A tryptophan near the amino terminus of the target, a UPF0175 family protein, was the most distinctive residue of the site. In the starting design, an 85-residue minibinder, side chains from the first two helices gathered around its indole ring, while the third helix extended the interface across the target.

Target sequence: MKYWRDAKLAIAVQLYRDEQLTLKEASDLVDLCLEDFMKVLSEKKVSVISWDEEELQKELKNANSF

Starting binder sequence: NEEEEERREFIRRLAEDIKEEIDRIDREYDSPEDQLDAFLSYLQKKARKVLEELKKNGSEVARALLRFLIKLIRIVEKVKAAAEQ

All structures and binding outcomes described here were computed, with no affinity measurements behind them. Each variant was made by substituting binder residues in the incumbent, the best design up to that point.

## Variant 1

Relative to the starting design, P32E+R74E made the predicted interaction neither stronger nor weaker. In binder helix 2, Pro32 had rested on target Met1, whereas Glu32 met Lys2 and Tyr3 and hydrogen-bonded to the Tyr3 backbone. In helix 3, Glu74 lost the arginine's contact with target Trp51. Gain and loss may have cancelled, and the starting design was retained.

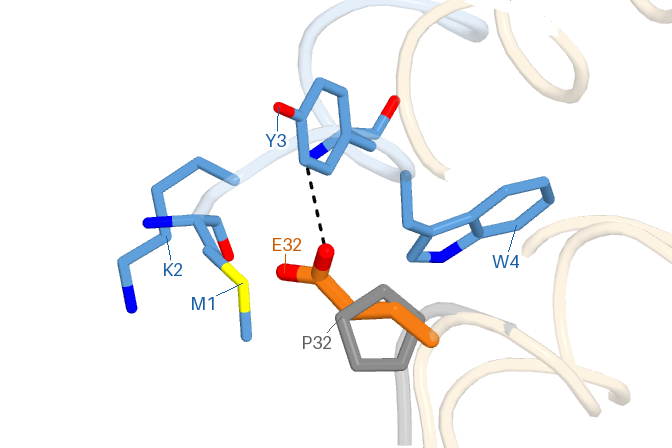
P32E, with the old side chain in gray, the new one in orange, and target Met1, Lys2, Tyr3 and Trp4 in blue. In every panel, a dashed line is a polar contact in that particular model; a bond that most other predictions lack is treated as absent in the text.

## Variant 2

Given I22M, the model expected improved binding. Ile22, in binder helix 1, had contacted target Trp4 and Lys8. Methionine kept both and also reached target Ile11 and Leu29, although binder Leu72 lost target Leu15. The longer, flexible side chain probably filled this largely hydrophobic space more fully. This variant became the incumbent.

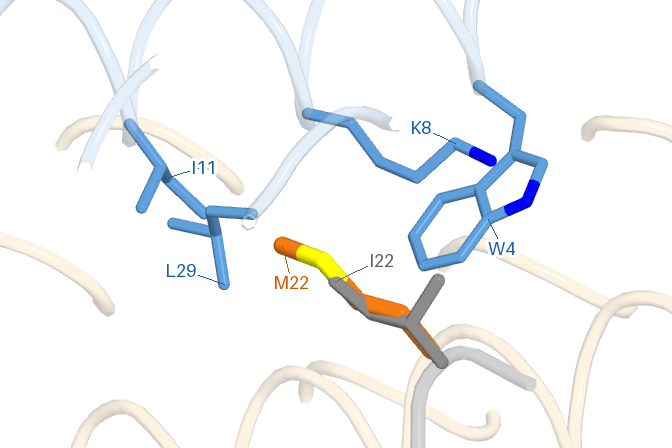
I22M with target Trp4, Lys8, Ile11 and Leu29.

## Variant 3

With Q35L+L36E in place, predicted binding was weaker than for the incumbent. Both helix 2 positions had lain against target Trp4. Leu35 stayed there, but Glu36 met target Tyr3 instead, and binder Ile25 also lost Trp4. Replacing a leucine beside the indole with a carboxylate plausibly loosened this cluster, though neither substitution was tested alone. The pair was discarded.

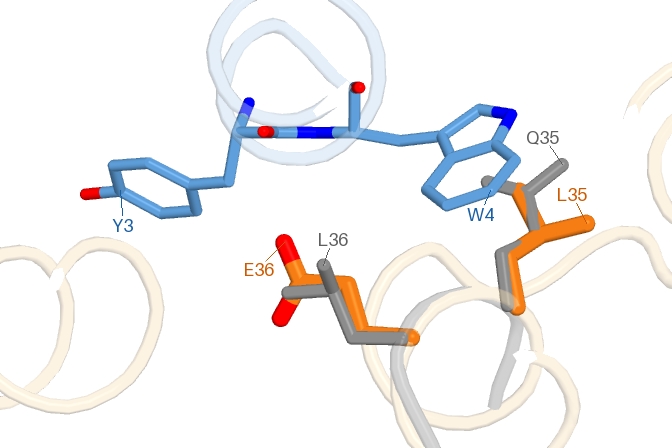
Q35L+L36E with target Tyr3 and Trp4, the old binder superimposed on the new pose.

## Variant 4

I25V neither strengthened nor weakened the modelled interaction and was not kept. Valine, like isoleucine, touched target Trp4 from helix 1, suggesting that the smaller branched side chain sufficed.

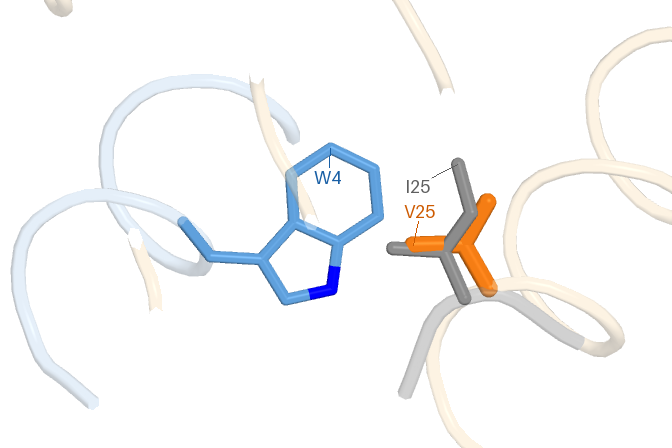
I25V beside target Trp4.

## Variant 5

Given K78L, binding was expected to be unaltered. Lys78, in binder helix 3, had only grazed target Ile49, and leucine settled against it. The added hydrophobic contact brought no evident benefit, so the incumbent stood.

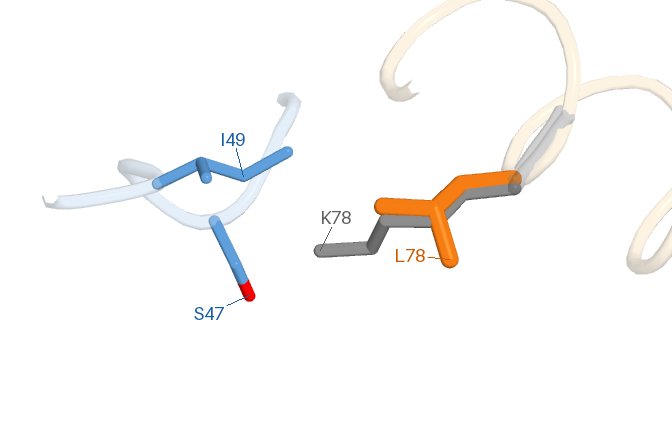
K78L with target Ser47 and Ile49.

## Variant 6

With A15P+I70K, computed binding was weaker than for the incumbent. Pro15 kept the alanine's contact with target Leu21, but Lys70 lost the isoleucine's contacts with target Trp51 and Glu59, and the binder shifted on the target. Proline may have strained helix 1, or lysine may have removed useful nonpolar packing from helix 3. The effects could not be separated, and both substitutions were dropped.

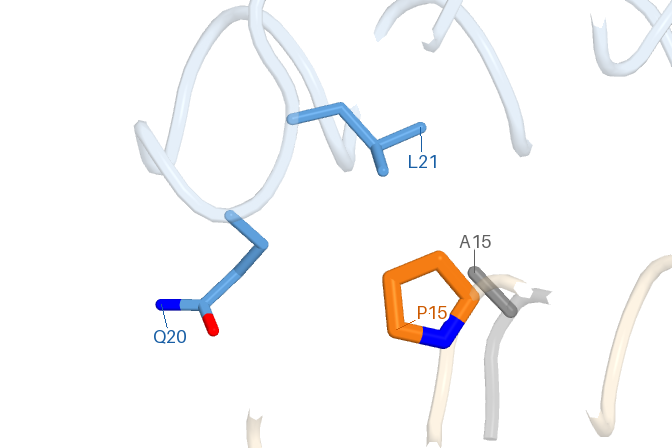
A15P with target Gln20 and Leu21.

## Variant 7

Relative to the incumbent, K19A weakened the predicted interaction. From binder helix 1, Lys19 had lain along target Asp28 and Leu29 and formed a salt bridge with Asp31. Alanine reached only Leu29. This acidic patch appeared to favor the length and positive charge of lysine, which was retained.

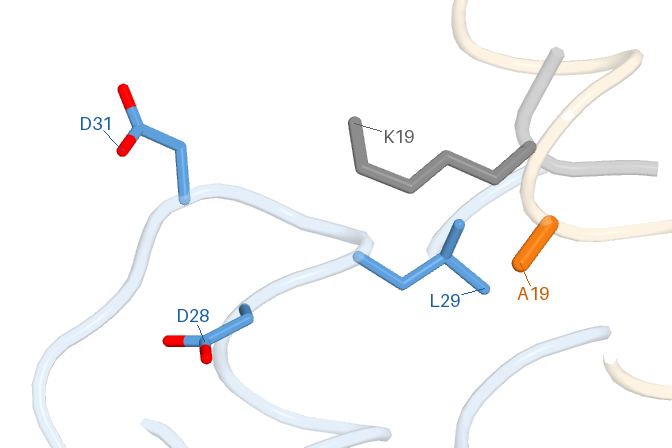
K19A with target Asp28, Leu29 and Asp31.

## Variant 8

For I75E, the model expected diminished binding. Ile75, in binder helix 3, had nestled against target Ile11, Gln14 and Ile49, whereas glutamate only brushed Ala10 and Gln14. Binder Met22 also lost target Leu29. A carboxylate is costly to strip of water and probably suited this mostly nonpolar surface poorly. The substitution was rejected.

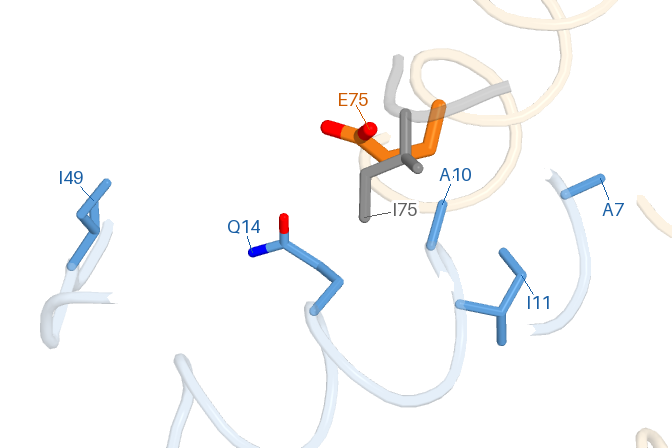
I75E with target Ala7, Ala10, Ile11, Gln14 and Ile49.

## Variant 9

With R74Q in place, predicted binding was about the same as for the incumbent. In helix 3, glutamine gave up the arginine's salt bridge to target Glu59, kept Trp51 and added Ile49. As in the first variant, the arginine seemed dispensable, but it remained in the incumbent.

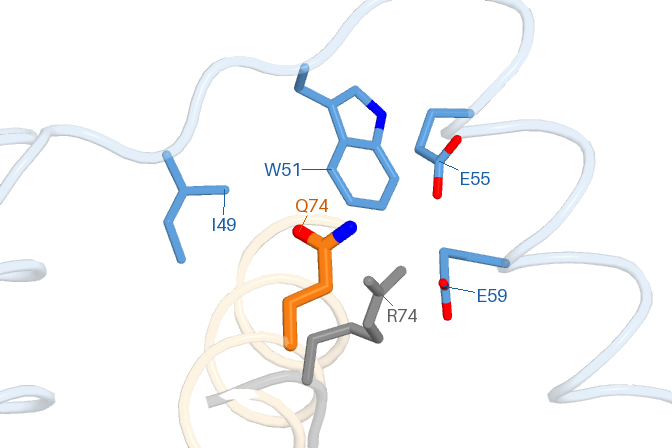
R74Q with target Ile49, Trp51, Glu55 and Glu59.

## Variant 10

L66V made the computed interaction neither stronger nor weaker. Either side chain reached target Leu60 from helix 3, so shortening it apparently cost little. The incumbent was unchanged.

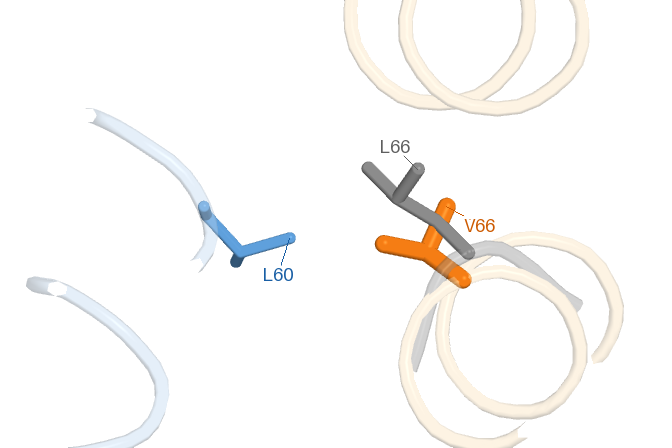
L66V beside target Leu60.

## Variant 11

Given I70L, the model anticipated unaltered binding. Leucine preserved the helix 3 contacts with target Trp51 and Glu59 and added Ala63, while binder Arg8 gained a hydrogen bond to the backbone of target Gln20. The two nonpolar isomers seemed interchangeable here, and isoleucine was kept.

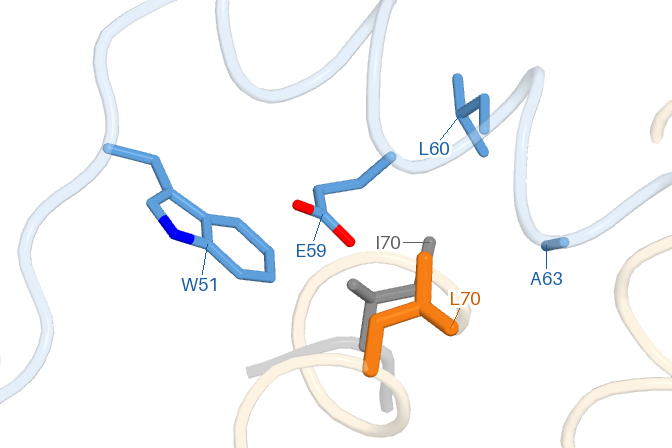
I70L with target Trp51, Glu59, Leu60 and Ala63.

## Variant 12

With I75V, modelled binding roughly matched that of the incumbent, which was retained. Valine held target Ile11 and Ile49 from helix 3 and exchanged Gln14 for Ala10. Taken with I75E, this suggested that nonpolar character mattered more here than exact size.

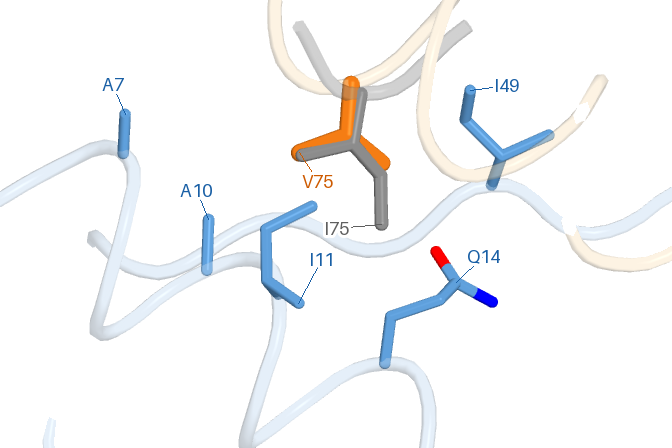
I75V with target Ala7, Ala10, Ile11, Gln14 and Ile49.

## Variant 13

A15V+K55E neither strengthened nor weakened the predicted interaction. In helix 1, valine took over the alanine's contact with target Leu21, although binder Ile11 lost target Gln20 and binder Met22 lost target Ile11. In helix 2, Lys55 had scarcely reached target Asn64, and glutamate found no lasting partner. Neither substitution was carried forward.

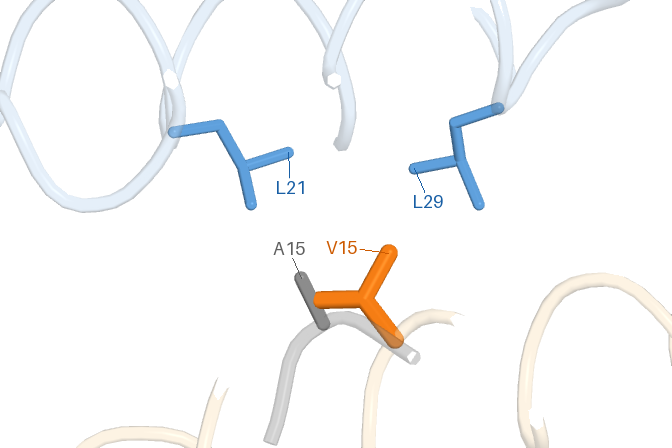
A15V with target Leu21 and Leu29.

## Variant 14

For K55R+A83Q, the expectation was unaltered binding. Arg55, in binder helix 2, lost the lysine's marginal contact with target Asn64, while Gln83, in helix 3, met target Tyr3 as alanine had. With so little changed at either position, the result was unsurprising, and the incumbent stood.

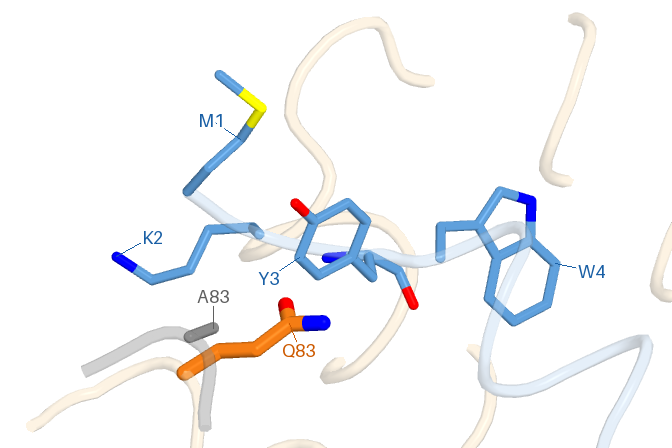
A83Q with target Met1, Lys2, Tyr3 and Trp4.

## Variant 15

With F68I in place, predicted binding was far stronger than for the incumbent. Phe68, in binder helix 3, had leaned on target Leu15, whereas isoleucine contacted Gln20 in a target loop. The smaller side chain may have fitted more easily than the rigid ring, but this exchange of contacts did not by itself explain so large an effect. The design carrying I22M+F68I became the incumbent.

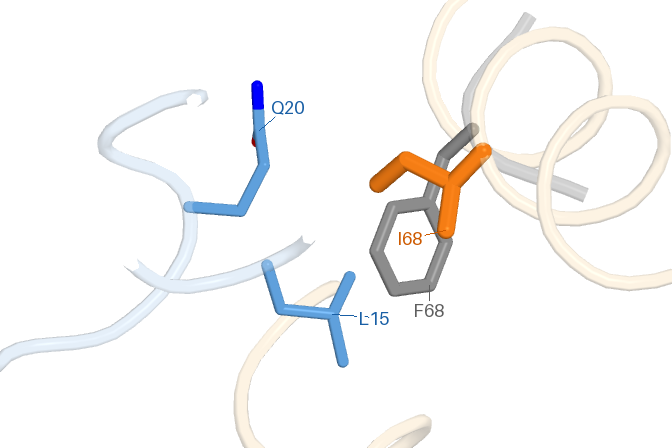
F68I with target Leu15 and Gln20.

## Variant 16

Relative to the new incumbent, L72V left the modelled interaction no stronger or weaker. Valine kept the helix 3 contact with target Ile11 and added Leu15. In helix 1, however, binder Ile11 lost target Gln20 and binder Met22 lost target Ile11, perhaps offsetting the gain. Leucine was retained.

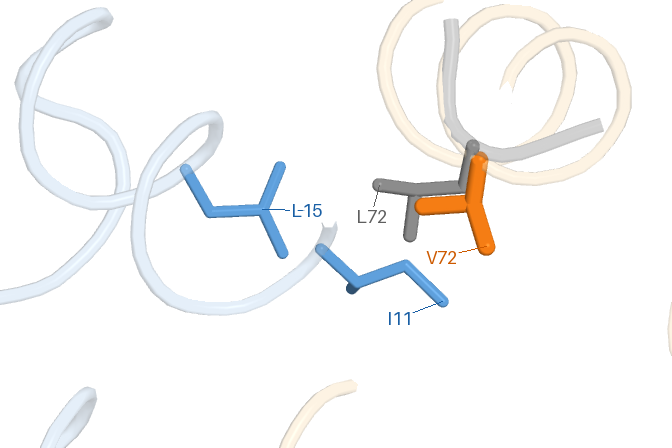
L72V with target Ile11 and Leu15.

## Variant 17

Given D26T, the model expected essentially unchanged binding. Asp26, in binder helix 1, had formed a hydrogen bond to target Trp4 and a salt bridge with Lys8. Threonine kept only the hydrogen bond, implying that the charge pair contributed little overall. The substitution was not adopted.

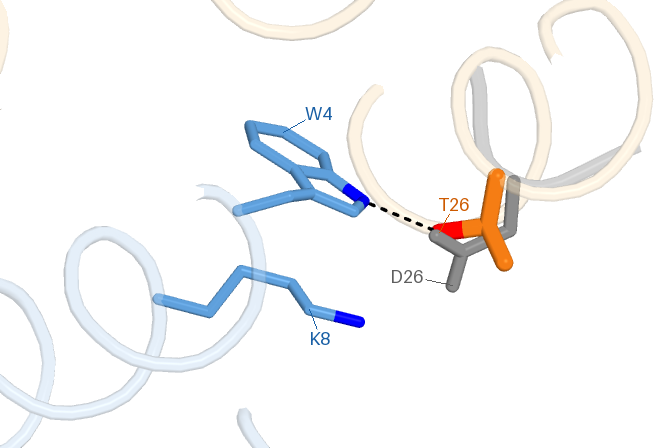
D26T with target Trp4 and Lys8.

## Variant 18

With I11V, computed binding stayed about level with that of the incumbent. Both side chains rested on target Gln20 from helix 1, so the extra carbon of isoleucine appeared unimportant. The incumbent was kept.

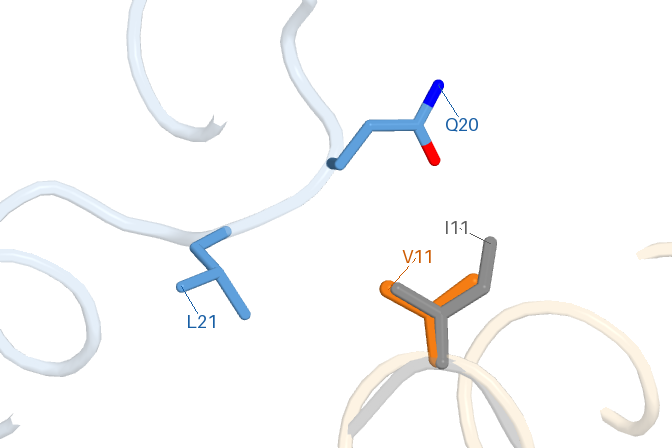
I11V with target Gln20 and Leu21.

## Variant 19

Relative to the incumbent, D23H+V79F strengthened the predicted interaction. In binder helix 1, Asp23 had placed a negative charge near target Asp31, and histidine hydrogen-bonded to that residue instead. In helix 3, Val79 had touched target Tyr3 and Ala7, whereas phenylalanine spread across Asp6, Ala7 and Ala10. Binder Lys19 gained a hydrogen bond to the backbone of target Asp28 and binder Ala82 met target Tyr3, while binder Met22 lost target Leu29. Relief of charge repulsion, broader packing or both could have been responsible. The pair was carried forward.

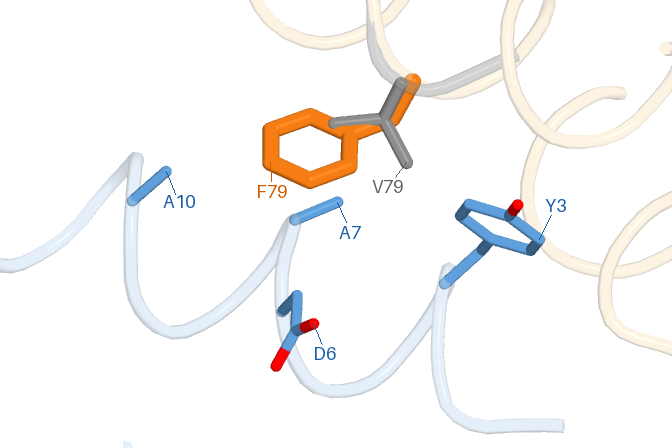
V79F with target Tyr3, Asp6, Ala7 and Ala10.

## Final design and preferences of the target

The best design overall carried I22M+D23H+F68I+V79F. Its interface was modelled with confidence, and it was predicted to bind far better than the starting design.

Final binder sequence: NEEEEERREFIRRLAEDIKEEMHRIDREYDSPEDQLDAFLSYLQKKARKVLEELKKNGSEVARALLRILIKLIRIVEKFKAAAEQ

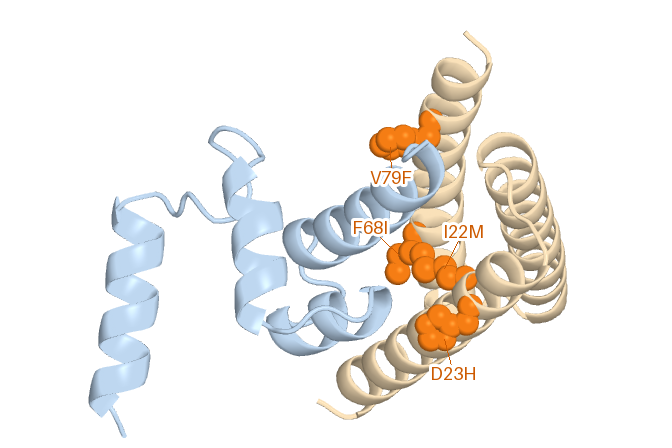
The whole final complex, with the target in pale blue, the binder in pale orange and side chains that differ from the start as orange spheres.

The predictions favored a largely hydrophobic cover for target Trp4 and Ile11, supplied by binder positions 22, 25, 36, 39, 72 and 75. Methionine was preferred to isoleucine at 22, while valine was sufficient at 25, 72 and 75. The largest predicted gain came from isoleucine in place of phenylalanine at binder position 68, near target Leu15 and Gln20.

Opposite target Asp28 and Asp31, the predictions favored a long, positive side chain at binder position 19. Histidine at 23 and phenylalanine at 79 were favored as a pair, their separate contributions unknown. At binder position 26, either residue that hydrogen-bonded to target Trp4 served, and the substitutions tried at 11, 55, 66, 74, 78 and 83 made little difference.

The clearest changes to avoid, according to the predictions, were cutting binder Lys19 back to alanine and placing an acidic side chain at 75. Glutamate at 36, proline at 15 and lysine at 70 were also suspect, although each was seen only alongside a second substitution.